# Substitutions in a minibinder against a DUF2750 domain-containing protein

The target is a DUF2750 domain-containing protein from Pseudomonadota.

Target sequence: MSNSGKQAHDFYADVISHNKVWTIKGKNGDIIFVSSIGTKIQPFWSKLTRVQKIIKSTPEYSNFEPVEVPWNEFEYELAPKLKEKNIYVGVNWSGKNLTGFDMPAFQLIEIVKSNKEAALTHHSSGTPNGAP

Starting binder sequence: MVEEILKMIDNAKDPQKVLEEVVEEILKNDFSDEEIDEIAVRIARKFPRPIAHVLTSYVYQAAEERRRQ

Co-folded model of the target and the binder:
């Protein structure tokens, strides 16, 4: 699995577990980045510690602040606005090169939903018991 | 007007100077959303990723500030 794939997998698992994500903002409002191929992107992370590490290790980001977003607000309020503005979501960007997957917000929502359904099927097929 | 900014970005070497000049122009003019996007894309193609990210974020912040006036 590629590093970007691992970080995305961790993102999906964390969202399923905690129902929240983090983005960043500047002092004067929301952050929108543009990739070298012209894609508008707002980055998101699945844990506060991931955002803190990125800000600490990326001097260019030193003036940005973490912002918590409940997953239901991402799904029902933010994602429609991102789609309207043609803004993709960056998924757990990591490392000094800030590598990671970028995708439409509704694609991310469908992946999280699909992984949640798969996790429930796998979990329900296992037998909980009292073995220590 | 937007073409002049795009030529300046294409010829620039110093990202801080690009930021200062681009933000100044955005705050002084009423660029369309499409023009703001075009400025941001040109910056993103000119500069490396962490630098381009910061510059483009300031471009959109300046545009938003202008529209609040």

All structures and effects on binding described here come from computed models of the complex, not from measurements.

## Helix 3, helix 4 and the connecting loop

The first variant carries the binder substitutions A44S and R49Q, and it ranks worse than the starting sequence. Originally, A44 in helix 3 lies lightly against target V34, S35 and S36, while loop residue R49 hydrogen-bonds to the backbone of target L98. The variant cannot be placed reliably on the target, so the effects of a polar group at 44 and a shorter, neutral side chain at 49 remain unresolved.

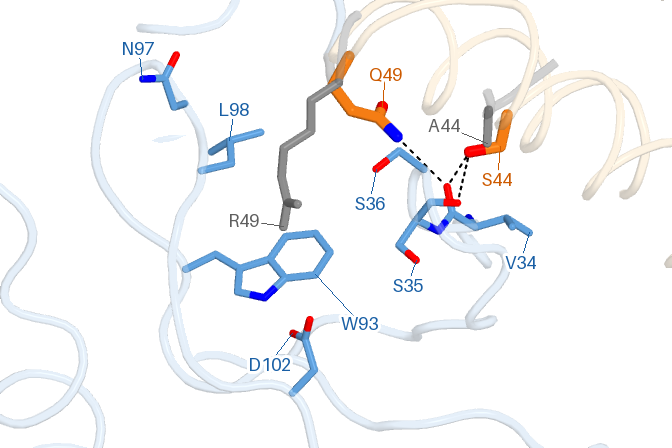
A44S and R49Q near target V34, S36 and L98, with old side chains in gray, new ones in orange and target residues in blue. In every panel, a dashed line is a polar contact in that particular model; the discussion ignores those that don't recur across predictions.

P50N and S57G, both in helix 4, leave predicted binding about the same. The binder's P50 rests against target T58, E60 and L98, whereas N50 only grazes target K96 and N97. Glycine at 57 loosens the contact with target I31 and F33. New contacts from binder Y58 to target F64 and from binder Q61 to target G26 and K27 may compensate. The starting design remains the parent sequence.

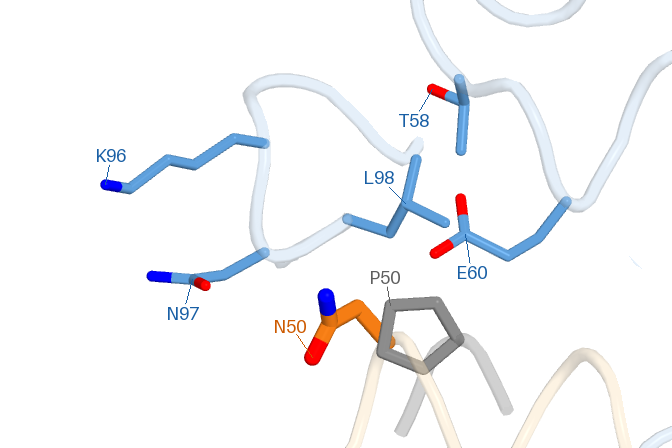
P50N beside target T58, E60, K96, N97 and L98.

The variant with P50L and R68K is predicted to bind more tightly. Leucine keeps the proline's contacts with target E60 and L98 and exchanges target T58 for Y61 and N97. The neighboring binder R49 adds a hydrogen bond to the target N97 backbone and packing against target T99. Binder position 68 makes no lasting contact in either form, so the leucine is the likelier contributor, although it is not tested alone. Both substitutions are carried forward.

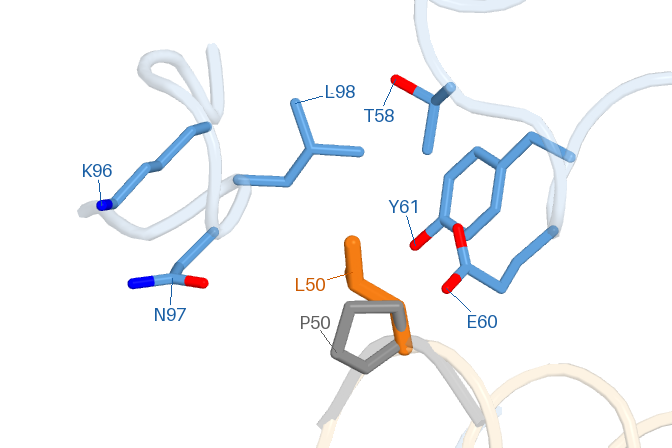
P50L among target T58, E60, Y61, N97 and L98.

## The target segment around V34

Combining A44I with Y60H gives a variant that ranks far worse. In the parent sequence, binder A44 and Y60 both touch target V34, and the tyrosine also lies against target I32 and K40. No dependable model of the new complex emerges. A branched isoleucine may fit poorly in place of alanine, and histidine offers less nonpolar surface than tyrosine.

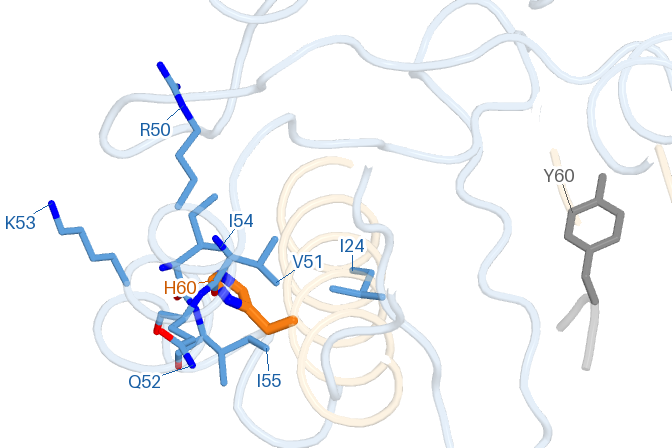
Y60H, overlaid on the parent pose, with target I24 and R50 through I55 drawn.

A44P with T56L is strongly disfavored by the calculation, which finds no well-defined binding mode. Binder T56, in helix 4, normally touches target V34 and hydrogen-bonds to its backbone. A leucine side chain cannot form such a bond, and proline at 44 may distort helix 3 where it meets the same valine.

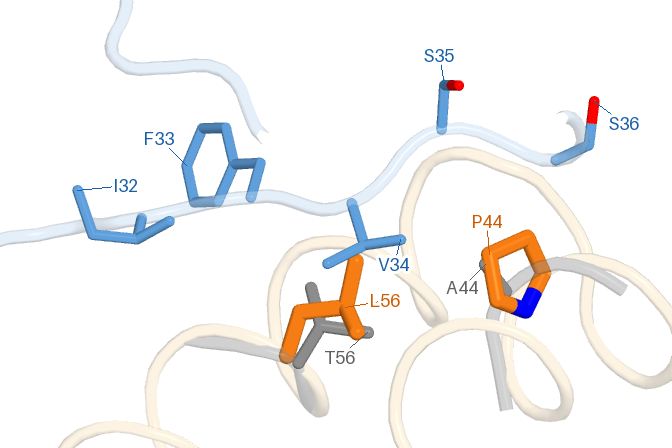
T56L and A44P, overlaid on the parent pose, beside target I32 through S36.

A variant bearing R49S and T56I is expected to be a much weaker binder, and its position on the target is uncertain. Serine is probably too short to reproduce the arginine's hydrogen bonds to the backbone of target N97 and L98. Isoleucine keeps threonine's branched shape but has no hydroxyl to offer the target V34 backbone. Either change could account for the result.

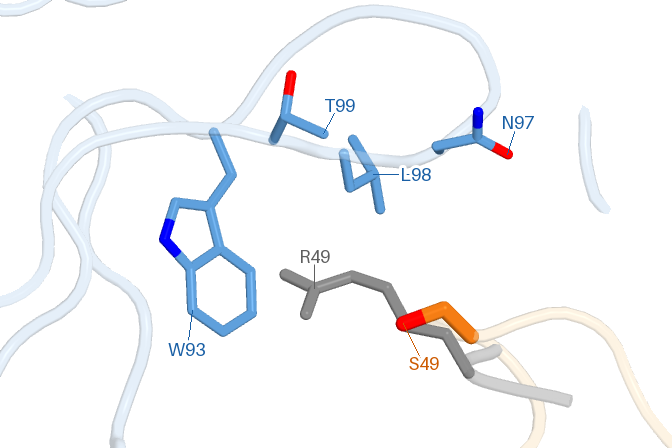
R49S near target W93, N97, L98 and T99.

## The binding face of helix 4

L50P, which restores the original proline, is paired with S57Y, and the variant ranks far better. Serine at 57 reaches target I31 and F33, while tyrosine keeps both and extends to target G26 and F64. An aromatic ring plausibly fills this largely nonpolar patch more completely. Binder P50 now meets target T58, E60 and Y61, and binder R49 gives up its contacts with target N97 and T99. Since leucine accompanied an earlier gain over proline, the tyrosine is the more probable source of this one, though that is an inference. The variant becomes the parent sequence.

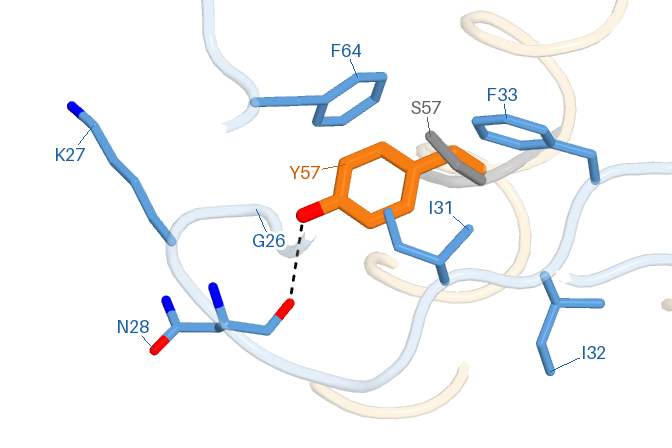
S57Y with target G26, N28, I31, F33 and F64.

With Y60N and Q61L, the design is predicted to bind much more weakly. The small, polar asparagine only brushes target I32 and V34 and no longer reaches target K40, all of which the tyrosine covered. Binder A44 also shifts from target V34 to S35. Leucine at 61 stays against target N28, as glutamine did, so the contacts point mainly to the missing aromatic ring.

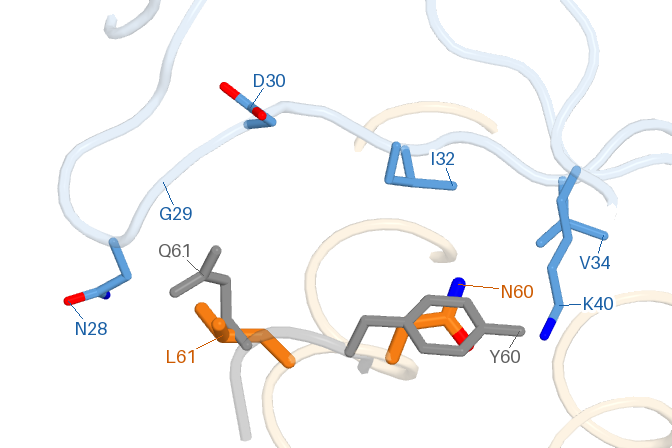
Y60N and Q61L beside target N28, I32, V34 and K40.

The pair A44S and P50N ranks far worse and yields no trustworthy placement. Both substitutions put polar groups at packing sites, one against target V34 and the other against target T58, E60 and Y61. P50N was tolerated in an earlier background, whereas both variants containing A44S lack a clear binding mode, which casts more suspicion on the serine.

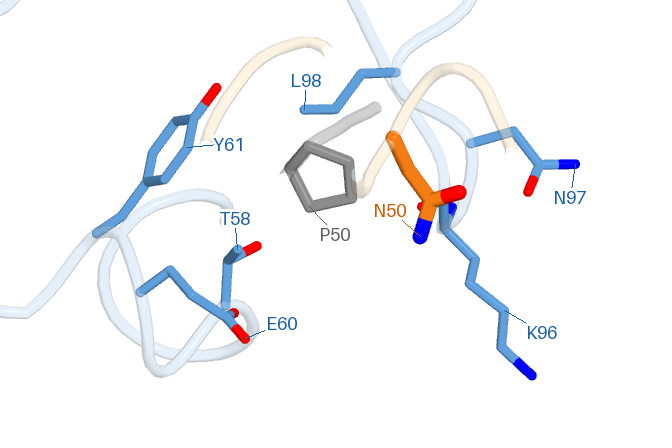
P50N near target T58, E60, Y61 and K96 through L98.

D30N together with I51L is favored by the calculation. Binder position 30 lies in a loop with no persistent target contact, and leucine at 51 touches target E60 more lightly than isoleucine did. Binder R49 regains its hydrogen bond to the target N97 backbone, but the substituted residues' own contacts do not explain the improvement. Both substitutions join the parent sequence.

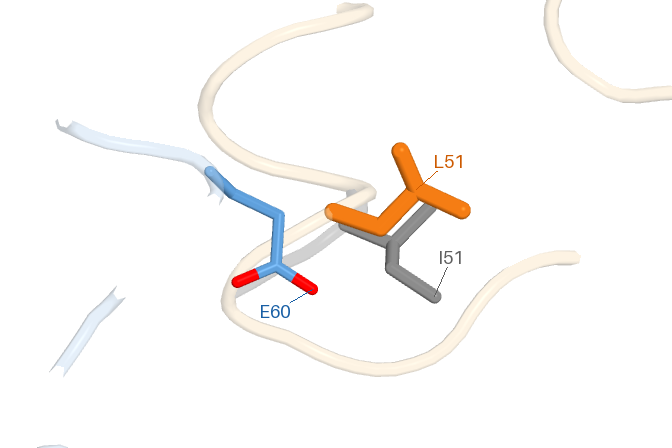
I51L next to target E60.

Introducing K7D and H53Q produces a much weaker predicted binder. The binder's H53 sits against target F33 and W93 and hydrogen-bonds to target Y61. Glutamine preserves that bond and the F33 contact but loses the tryptophan, suggesting that a flat ring suits this aromatic cluster. The hydrogen bond that binder Y57 makes to the target N28 backbone in the parent sequence also disappears. Position 7, in helix 1, has no regular target contact, although its charge reversal could act indirectly.

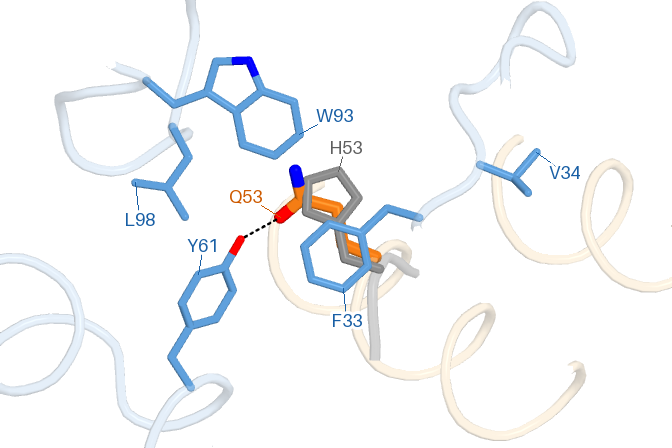
H53Q among target F33, Y61 and W93.

## Contacts around target S36, K40 and N97

The variant containing D37P and R45Y, both in helix 3, ranks far worse. Proline removes the salt bridge between binder D37 and target K40 and may also disturb the helix. Tyrosine at 45, like the arginine before it, only skims target S36 and so offers little in return. Binder P50 additionally loses contact with target Y61.

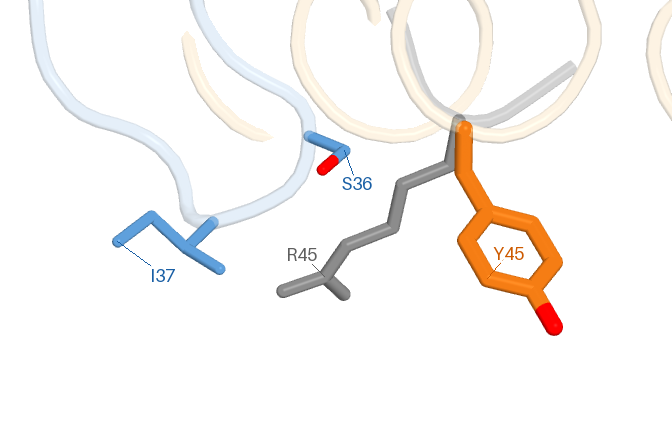
R45Y beside target S36 and I37.

R49Q and P50Q are expected to weaken binding greatly. Glutamine at 49 keeps the hydrogen bond to the target N97 backbone but not the one to L98. Glutamine at 50 gains a bond to the target K96 backbone and trades target Y61 for L98. Further away, binder A44 and T56 both lose their hold on target V34, so the local changes may alter how the whole binder sits.

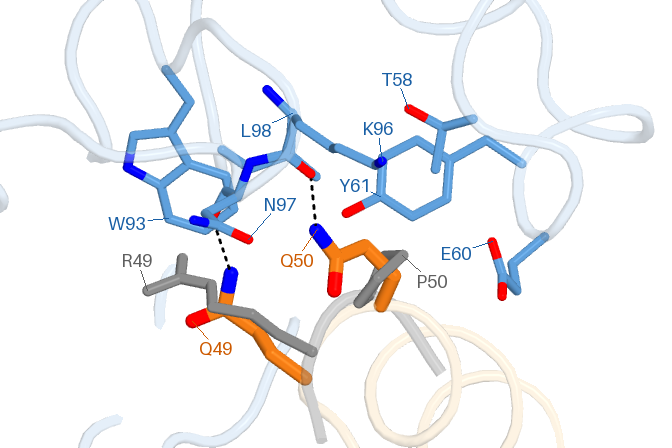
P50Q and R49Q with target T58, E60, Y61 and K96 through L98.

The calculation strongly disfavors R45Q combined with V54K. Valine at 54, in helix 4, nestles against target E60, Y61 and F64. Lysine retains only the glutamate contact and forms no salt bridge with it, suggesting that a compact nonpolar residue suits the site better. Glutamine at 45 gains a hydrogen bond to the target S36 backbone, but the bonds from binder R49 to target N97 and from binder T56 to target V34 are lost.

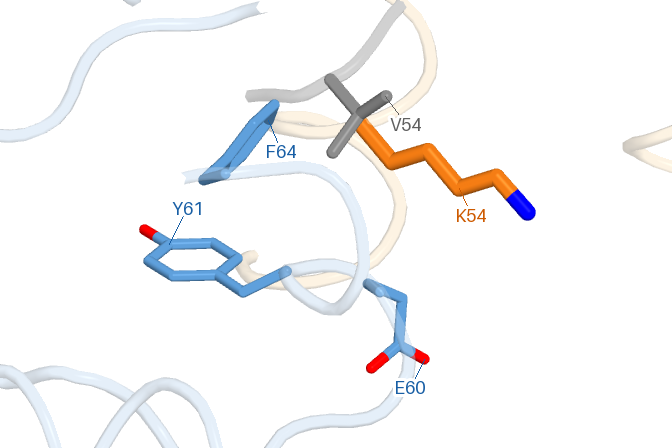
V54K near target E60, Y61 and F64.

A40I with R49S is predicted to bind far more weakly. Isoleucine at 40, in helix 3, makes fuller contact with target V34 than alanine did, but binder D37, V41 and A44 lose their respective partners, target K40, G38 and V34. The added bulk may displace the helix. Serine at 49 also forfeits both hydrogen bonds to the backbone of target N97 and L98, leaving two plausible causes.

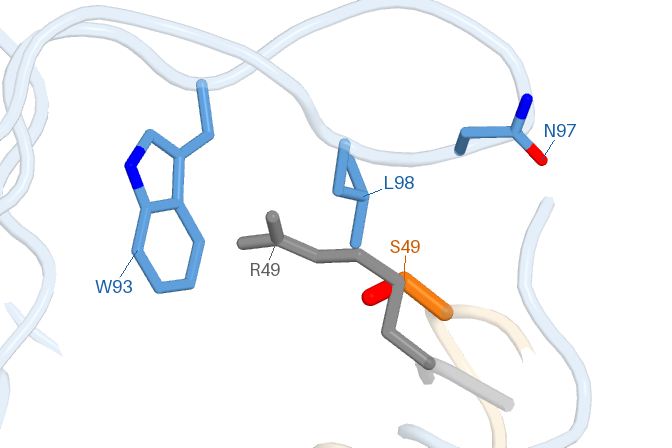
R49S beside target W93, N97 and L98.

A variant with R49Y and Y60W ranks about level with the parent sequence, which is retained. Tyrosine at 49 replaces the arginine's hydrogen bonds with one to the target S36 backbone and lies against target N97 and T99. Tryptophan at 60 still covers target I32 and K40, though not V34. These large side chains appear to provide workable alternatives, even though the salt bridge from binder D37 to target K40 is lost.

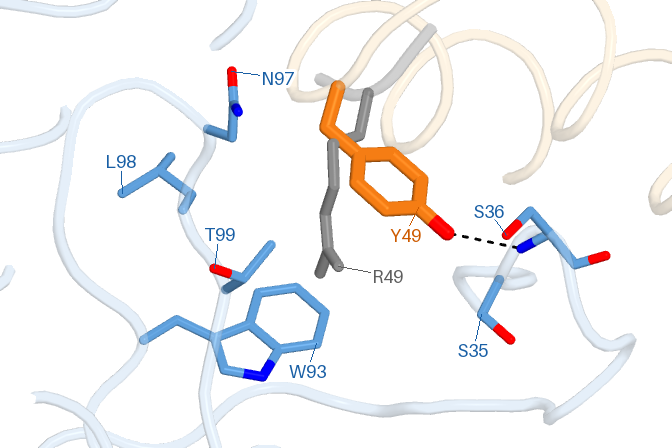
R49Y with target S36, W93, N97 and T99.

## Nonpolar contacts along target I31 to V34

A44G and Y60A together rank far worse, and the complex has no reliable predicted arrangement. The substitutions remove a methyl group from beside target V34 and an aromatic ring from target I32, V34 and K40. Lost packing is a likely explanation, and glycine may also make helix 3 less stable.

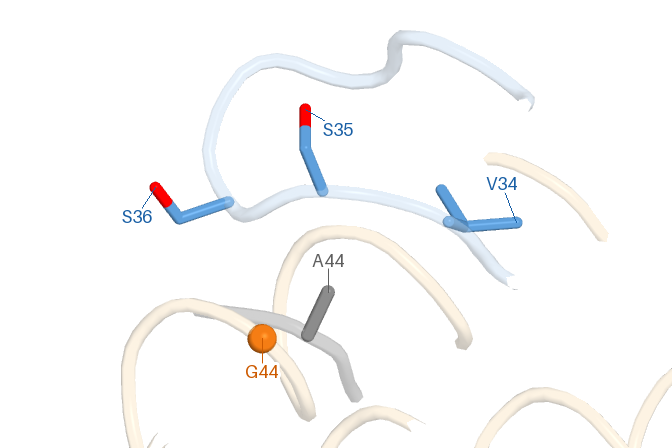
A44G near target V34, S35 and S36.

Pairing P50N with Y57I is expected to give a much weaker binder, with no clear docking position. In the parent sequence, binder Y57 contacts target I31, F33 and F64 and hydrogen-bonds to the target N28 backbone. Isoleucine is hydrophobic but has neither the ring's reach nor its hydroxyl. Removing the proline that lies against target T58, E60 and Y61 may contribute as well.

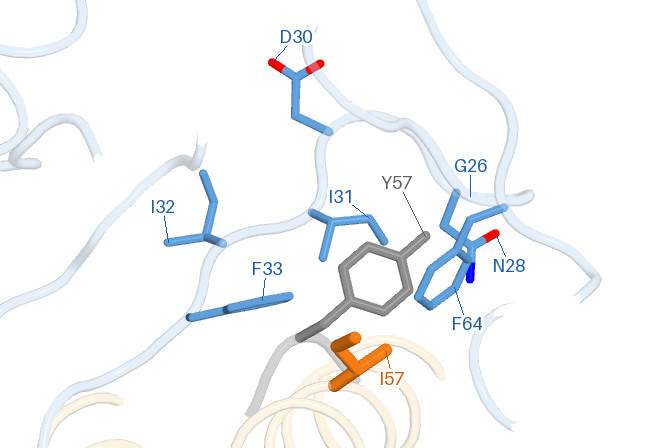
Y57I among target N28, I31, F33 and F64.

The combination of A44I and R45M is heavily disfavored by the calculation, and its binding geometry is unresolved. Binder R45 has only a glancing contact with target S36 to lose, whereas binder A44 sits directly against target V34. Crowding by isoleucine is therefore the simpler inference, consistent with the earlier variant containing A44I.

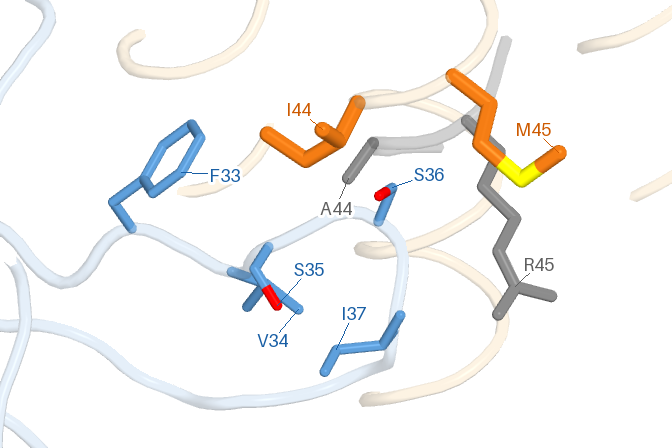
A44I and R45M beside target F33 through I37.

## The interface as a whole

The best design is the variant that introduced D30N and I51L, which also inherits S57Y and R68K. It ranks far better than the starting sequence, and its interface is predicted with confidence.

Final binder sequence: MVEEILKMIDNAKDPQKVLEEVVEEILKNNFSDEEIDEIAVRIARKFPRPLAHVLTYYVYQAAEERRKQ

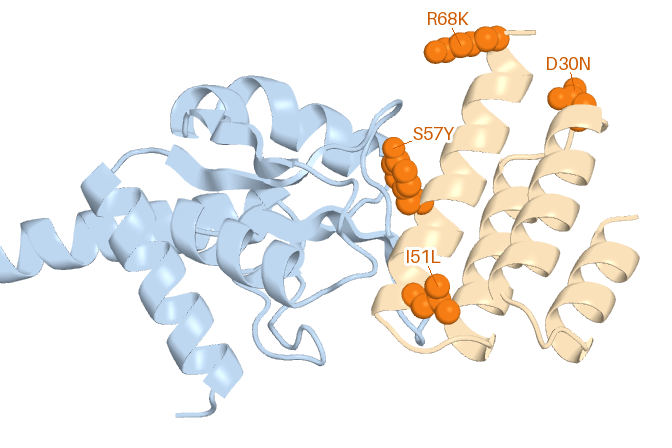
The final complex, with the target in pale blue, the binder in pale orange and side chains that differ from the start as orange spheres.

The predictions favor a binder whose helix 4 lays rings across the target's nonpolar residues. Tyrosine at 57 covers target I31, F33 and F64 while bonding to the target N28 backbone. Histidine at 53 meets target F33, W93 and Y61, and a large aromatic residue at 60 covers target I32 and K40. Nonpolar residues at 50 (proline or leucine) and 54 (valine) complete the packing around target E60 and Y61.

Near target V34, the models prefer alanine at 44 and a hydrogen-bonding threonine at 56. At 49 they favor a long side chain able to reach the target backbone, either arginine or, alongside Y60W, tyrosine. Binder D37 supplies a salt bridge to target K40, although one variant loses it at no net predicted cost.

Because substitutions come in pairs, each single-position preference is an inference. With that limit, the predictions argue against replacing binder A44 or T56, shrinking the rings at 53, 57 or 60, shortening residue 49, placing lysine at 54, or introducing proline into helix 3.